User: Which surface of small ribosomal subunit protein uS8 does this 94-residue minibinder cover?

Target: MTMTDPIADMLSRVRNASNAHHDTVSMPSSKIKANIAEILKQEGYIANYTVEDAKVGKTLSLELKYSNTRERSIAGLRRVSKPGLRVYAKSTNLPQVLGGLGVAIISTSQGLLTDRQATEKGVGGEVLAYVW

Starting binder: ERERIRRLIPFLPKKLARWFQRIDRAIDEIKYLARNPGLMDEQLRRQLRNFVIMLIRKLQYLIRKTKGDPNMADAREAARYYIREWKKVKRMLD

A model of the two together, with the target as the first chain:
């Protein structure tokens, strides 16, 4: 049930919209979702994101990215740590996705970081997702 | 031939060399998953196949983008090698 896992719901919405070659995907915003969107933008998986007021709460909208030959920028997304089955990694054994061509999103005491950023800062944390 | 290409990679511009090193490591990771039944559900297989297709196209783009640049000849040679190898990996995911 994706409503009990807002991160899994976000990843599913992004995956489905990307597979359908939509220009944007929208969802109810939250702090964690906006932070994930920032990592996706910094790593080049999405072109941009915005957070705008709605009648109730805020809406997060992601601008999806495609190449000149209509290739998707996101090949895959996987939810790793889930409610009821959390996954953590130490700073010395952070996961590497596809030899480093993908990223792992890590929730740390310093905020959400990629596996490379977390390694550089010497922090570990909860492995939220893989993106490639 | 793989070892010869690996010896070329450190002499490429730093950012590009890093990219090729990751490309080389990713081949083994995907082959491992493909050879171990039960490690890859259908969704993961499709996502990895799409990844391989995207990677091949990026390598082809590198060759086209750098056509005629003598300073990029080694990069084009590495790209051609990895295109061949990644096409083999794509067939494993078909």
């Amino acid at each position: 049930m994706t409503m009990t896992d807002p991160i899994a719901d976000m990843l599913s919405r992004v995956r489905n919209a990307s597979n359908a070659h939509h220009d944007t995907v929208s969802m109810p915003s939250s702090k964690i979702k906006a932070n994930i969107a920032e990592i996706l933008k910094q790593e080049g998986y999405i072109a941009n994101y915005t957070v705008e007021d709605a009648k109730v709460g805020k809406t997060l909208s992601l601008e999806l990215k495609y190449s000149n030959t209509r290739e998707r920028s996101i090949a895959g997304l996987r939810r790793v740590s889930k409610p009821g089955l959390r996954v953590y990694a130490k700073s010395t054994n952070l996961p590497q996705v596809l030899g480093g061509l993908g990223v792992a999103i890590i929730s740390t005491s310093q905020g959400l970081l990629t596996d490379r950023q977390a390694t550089e800062k010497g922090v570990g944390g909860e492995v939220l997702a893989y993106v490639w | 031939e793989r070892e010869r290409i690996r010896r070329l990679i450190p002499f490429l511009p730093k950012k590009l060399a890093r990219w090729f090193q990751r490309i080389d490591r990713a081949i083994d990771e995907i082959k491992y998953l493909a050879r171990n039944p039960g490690l890859m559900d259908e969704q993961l297989r499709r996502q990895l196949r799409n990844f391989v297709i995207m990677l091949i196209r990026k390598l082809q783009y590198l060759i086209r983008k750098t056509k005629g640049d003598p300073n990029m000849a080694d990069a084009r040679e590495a790209a051609r090698y990895y295109i061949r190898e990644w096409k083999k990996v794509k067939r494993m995911l078909d």

Model: Binder helix 2 lies along the target loop from L98 to L101. Helix 3 shares that loop and extends over target W132 and the stretch from E71 to R78. All structures and binding effects here are computed rather than measured.

User: What does I30A do to the binder?

Model: Predicted binding is sharply reduced. I30 rests against target L98, and with alanine the candidate cannot be placed reliably. A methyl group is probably too small to cover that leucine.

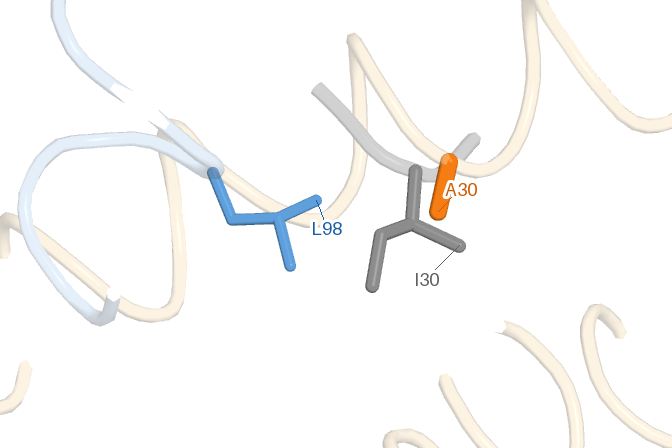
I30A beside target L98, with the old side chain gray, the new one orange and the target blue. In every panel, a dashed line is a polar contact in that particular model; the text goes by what most predictions agree on, which may be fewer bonds.

User: What about I23F/E29Q/Q47L?

Model: This is predicted to be strongly deleterious. Originally, I23 contacts target L101, while E29 and Q47 hydrogen-bond to the target backbone. No dependable complex emerges, and no single edit can be blamed.

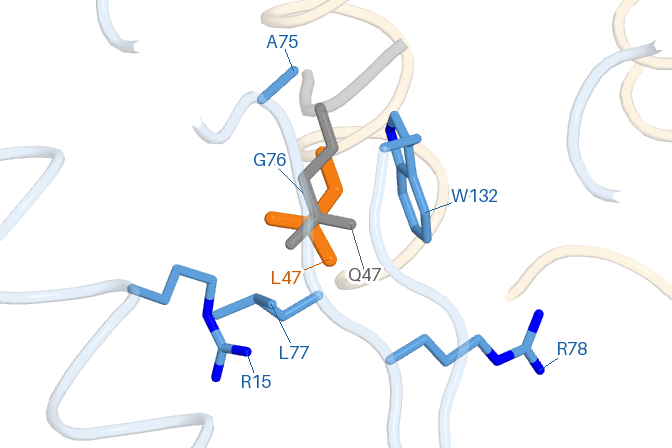
Q47L near target R15, L77 and W132.

User: And Q47E?

Model: Predicted binding is improved. This helix 3 position trades a hydrogen bond to the target's L77 backbone for a salt bridge with target R15, suggesting that negative charge suits it. Q47E enters the parent sequence, the baseline for comparison.

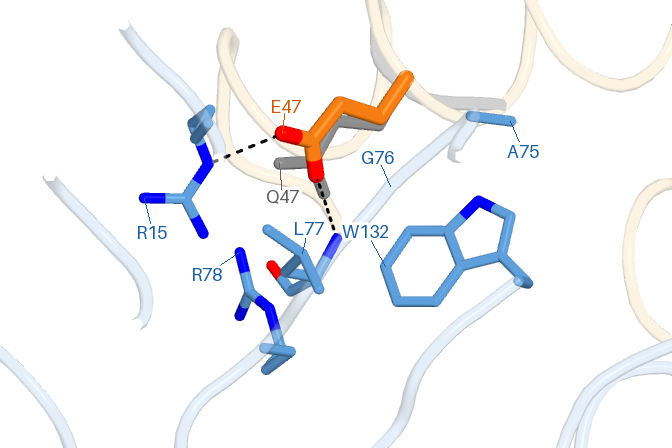
Q47E near target R15, A75, G76 and W132.

User: How does Q43H fare?

Model: It is predicted to be deleterious. Q43 lies against target R15, whereas histidine only grazes target R15 and R78. The rigid ring may fit less well than flexible glutamine.

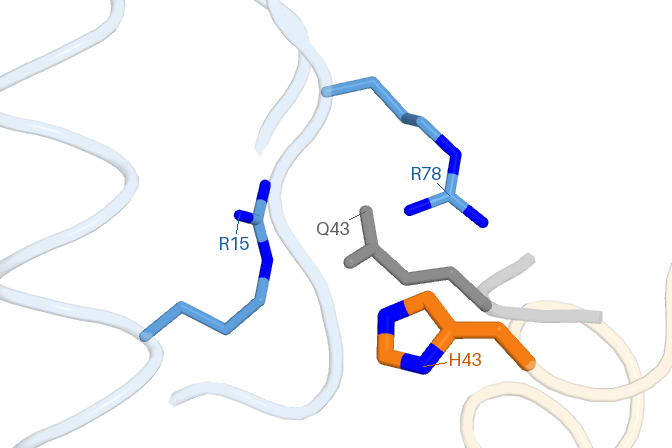
Q43H with target R15 and R78.

User: What happens with L48E?

Model: Predicted binding falls steeply. L48 contacts target L98 and W132, and the glutamate candidate finds no convincing placement. Burying a charge between these hydrophobic residues is probably costly.

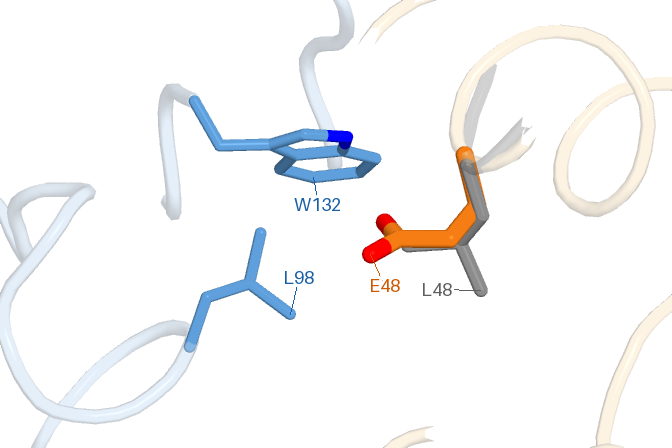
L48E, overlaid on the earlier design's pose, with target L98 and W132.

User: And E29L/E47Q/R57M?

Model: Predicted binding is greatly reduced, with no reliable arrangement. The edits remove the groups that hydrogen-bond to the target's L98 and G99 backbone and pair with its R15 and E71, though their separate costs are unresolved.

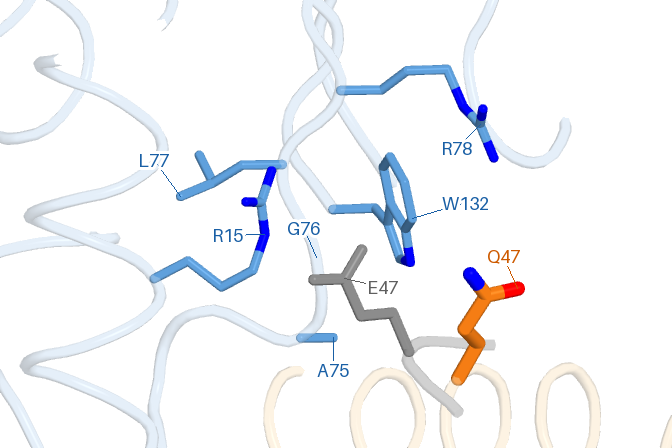
E47Q near target R15, L77 and W132.

User: Does D74N matter?

Model: It is predicted to be neutral and is not kept. Neither residue at this helix 4 position touches the target consistently.

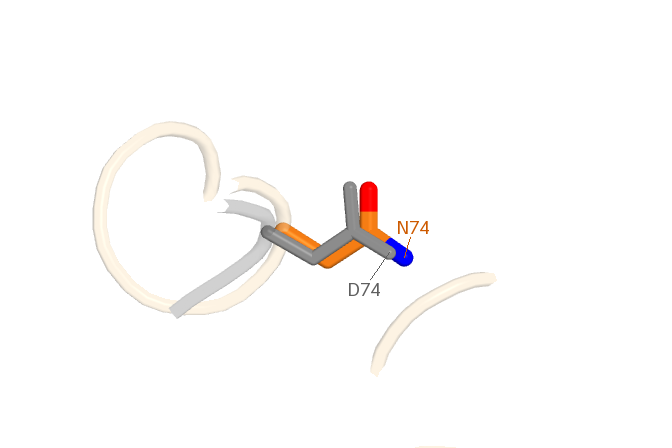
D74N, with no target residue close enough to draw.

User: What about I30L?

Model: Predicted binding is essentially unchanged, so I30 stays. Leucine also reaches target L98. Given the alanine result, hydrophobic bulk seems more important here than branching.

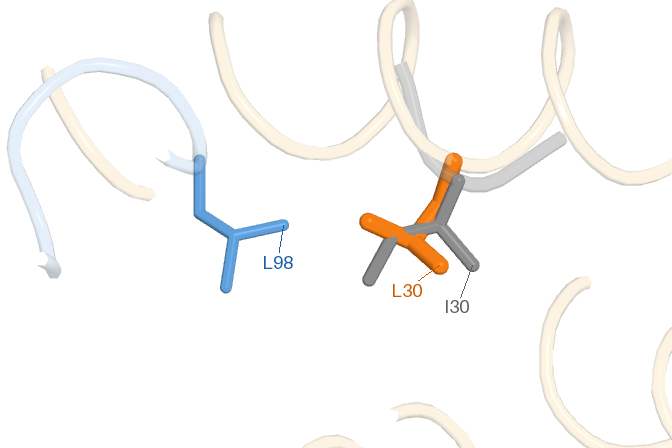
I30L beside target L98.

User: How does I23V/I27L/N50L compare?

Model: It is predicted to be beneficial and becomes the parent sequence. V23 keeps the contact with target L101, and position 27 has no stable target contact either way. N50 only brushes target R72, while L50 settles against target A75. That nonpolar contact may help, but it is not tested alone.

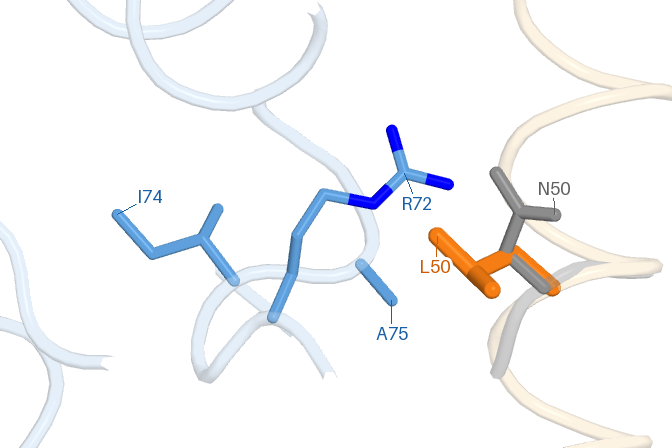
N50L with target R72, I74 and A75.

User: And R22A/L44V/L50F?

Model: Predicted binding is about the same, and the candidate is not adopted. A22 loses target G99 and G100, and V44 loses target W132, while F50 adds target E71 and R72. Gains and losses may cancel.

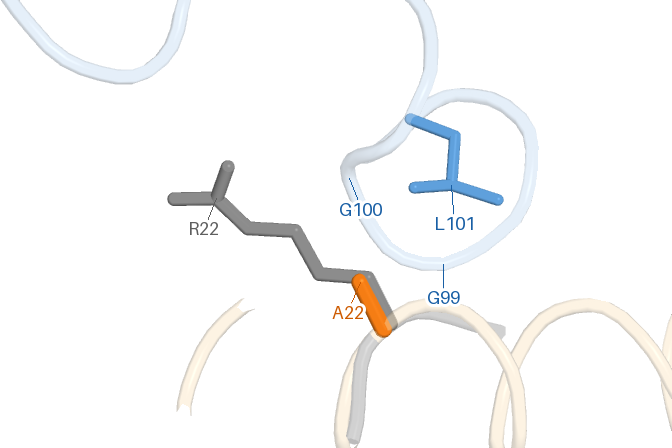
R22A with target G99, G100 and L101.

User: What does W19L/Y32G/E47Q do?

Model: It reduces predicted binding. Position 19 still skims target L101, and position 32 still lacks a lasting contact. Q47 regains its backbone hydrogen bond but gives up the bridge to target R15. That reversal is a plausible cause, although glycine could also loosen helix 2.

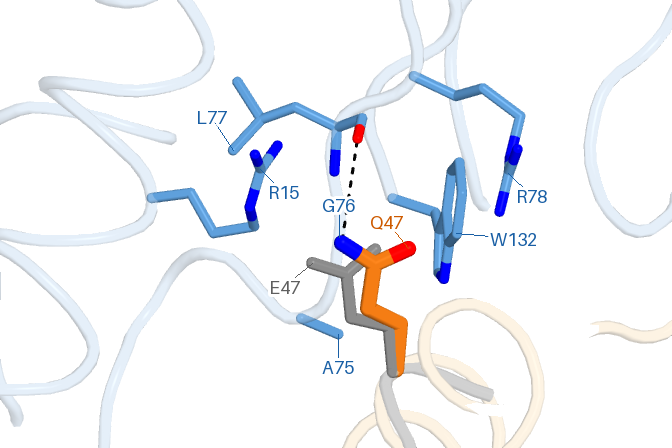
E47Q with target R15, G76 and L77.

User: What about R22H?

Model: The edit is predicted to be deleterious. Histidine keeps arginine's contacts with target G99, G100 and L101, adds a backbone hydrogen bond and avoids the like charge of target R116. The contacts do not explain this result.

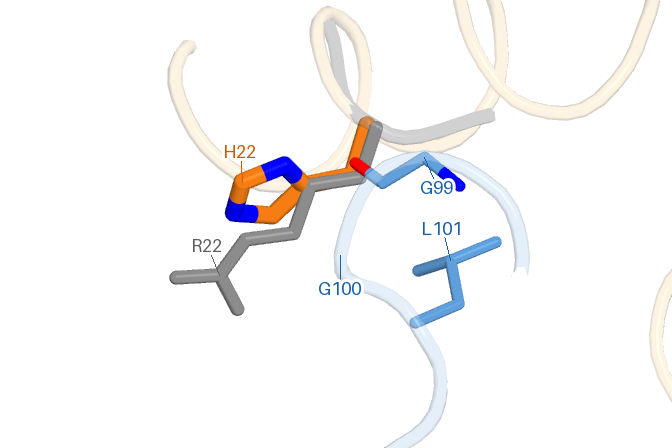
R22H beside target G99, G100 and L101.

User: And R22N/L44E/L48W?

Model: Predicted binding drops substantially. N22 and W48 keep their predecessors' packing partners, while E44 leaves target W132 and pairs with target R78, whose bridge to binder D41 disappears. Lost hydrophobic cover or crowding by tryptophan could contribute.

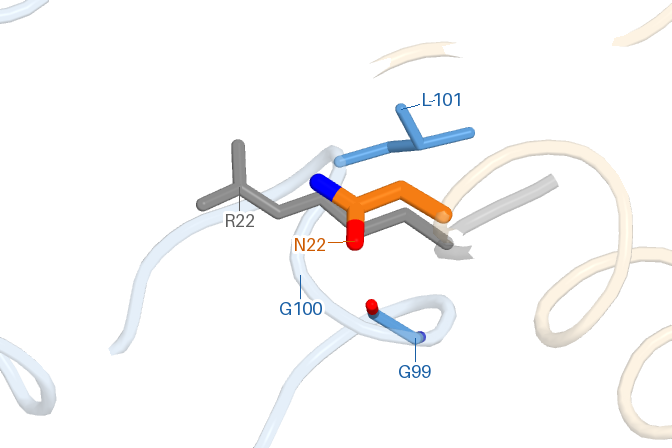
R22N near target G99, G100 and L101.

User: What does L50F do alone?

Model: It improves predicted binding and joins the parent sequence. The ring keeps target A75 and reaches target E71 and R72, probably covering more surface. Elsewhere, binder R25 gains a hydrogen bond to target Q96, while binder E47 and M54 lose target W132 and A75, respectively. This suggests that R22A/L44V offsets the benefit in the earlier combination.

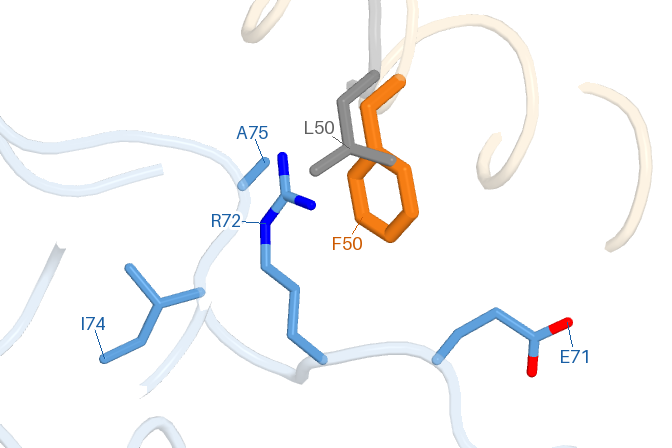
L50F with target E71, R72, I74 and A75.

User: How about R22E?

Model: It is predicted to be neutral, so R22 remains. Glutamate keeps the loop contacts and forms a salt bridge with target R116. The cost of stripping water from the charges may cancel their attraction.

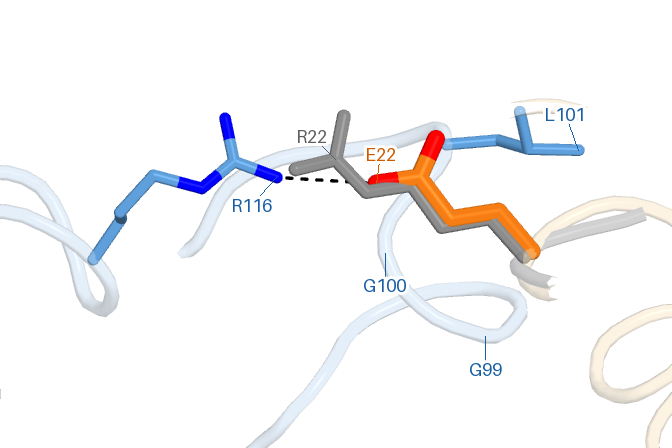
R22E with target G99, G100, L101 and R116.

User: And E47P?

Model: Predicted binding is severely reduced. The bridge to target R15 vanishes, and proline touches only target W132. Binder D41, Q43 and L44 also lose contacts, consistent with proline distorting helix 3.

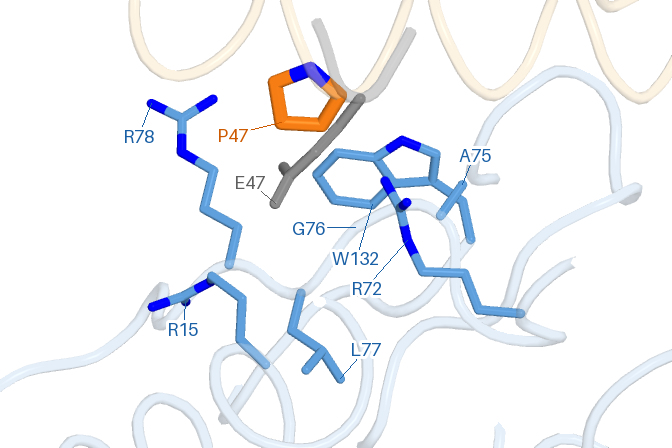
E47P near target R15, R78 and W132.

User: What comes of W19Y/R22K/V23I?

Model: Predicted binding is effectively unchanged, and the parent sequence stands. Y19 meets target L101 more fully, while K22 and I23 preserve the existing loop packing, as expected of conservative edits.

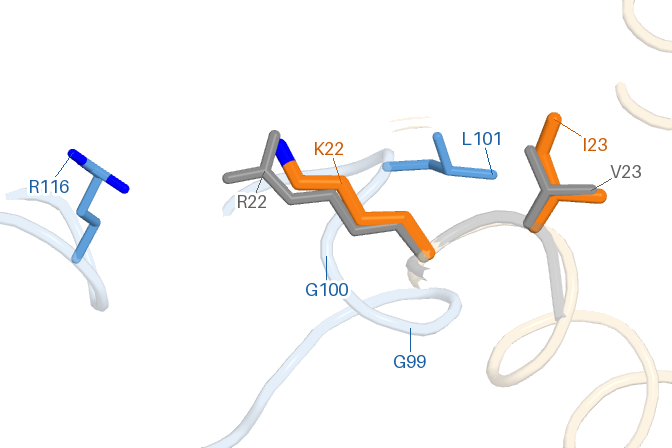
R22K and V23I with target G99, G100, L101 and R116.

User: What about L33M?

Model: This edit is predicted to be neutral and is left out. L33 has no persistent target contact, and methionine only just reaches target L98, apparently too little to matter.

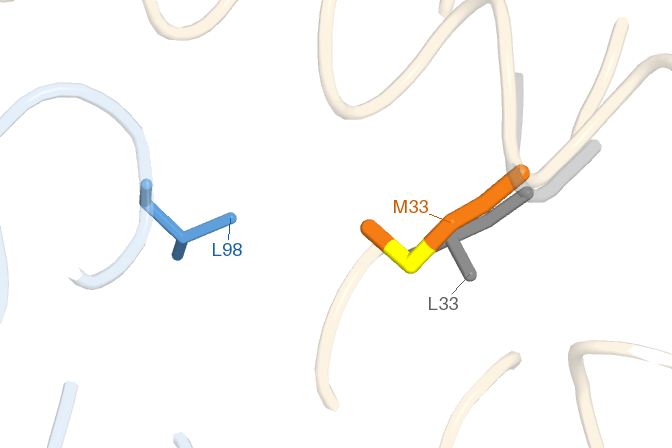
L33M near target L98.

User: And A26I?

Model: It is predicted to be highly deleterious. A26 sits directly against target L98, and the isoleucine candidate has no trustworthy bound position. There is probably no room for the larger, branched side chain.

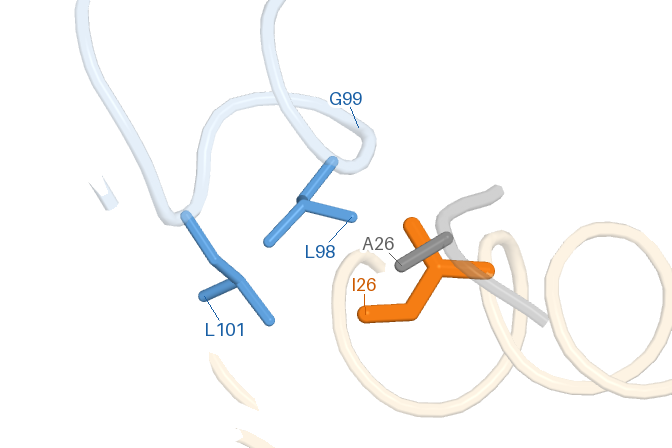
A26I with target L98, G99 and L101.

User: Which design is best overall, and what does this target want?

Model: The best carries I23V/I27L/Q47E/N50F, with predicted binding greatly improved over the start.

Final binder: ERERIRRLIPFLPKKLARWFQRVDRALDEIKYLARNPGLMDEQLRRELRFFVIMLIRKLQYLIRKTKGDPNMADAREAARYYIREWKKVKRMLD

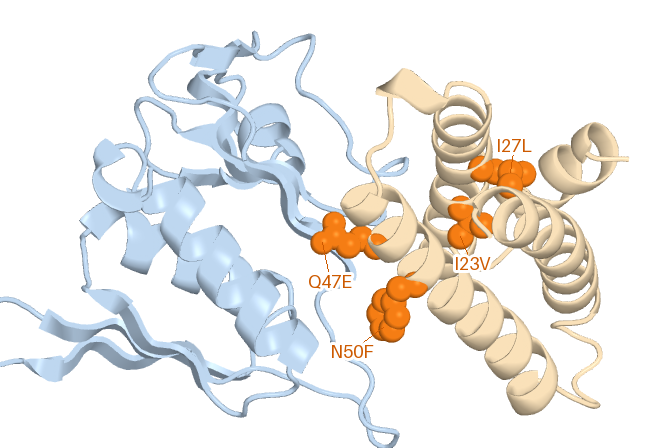
The final complex, with the target pale blue, the binder pale orange and side chains that differ from the start as orange spheres.

The predictions favor a hydrophobic center over target L98, L101 and W132. The binder supplies it with a small A26, isoleucine or leucine at 30, and nonpolar V23, L44, L48 and F51.

Around that center, they favor binder glutamate at 47 facing target R15, glutamine over histidine at 43, and phenylalanine at 50 across target E71, R72 and A75. Binder R25 and E29 hydrogen-bond to the target loop's backbone, while binder D41 and R57 pair with target R78 and E71, though no candidate isolates these contributions. Binder position 22 accepts either charge but disfavors histidine, so an extra polar contact is no guarantee of a gain.

The predictions argue most strongly against bulk at binder position 26, a small side chain at 30, a buried charge at 48 and proline at 47.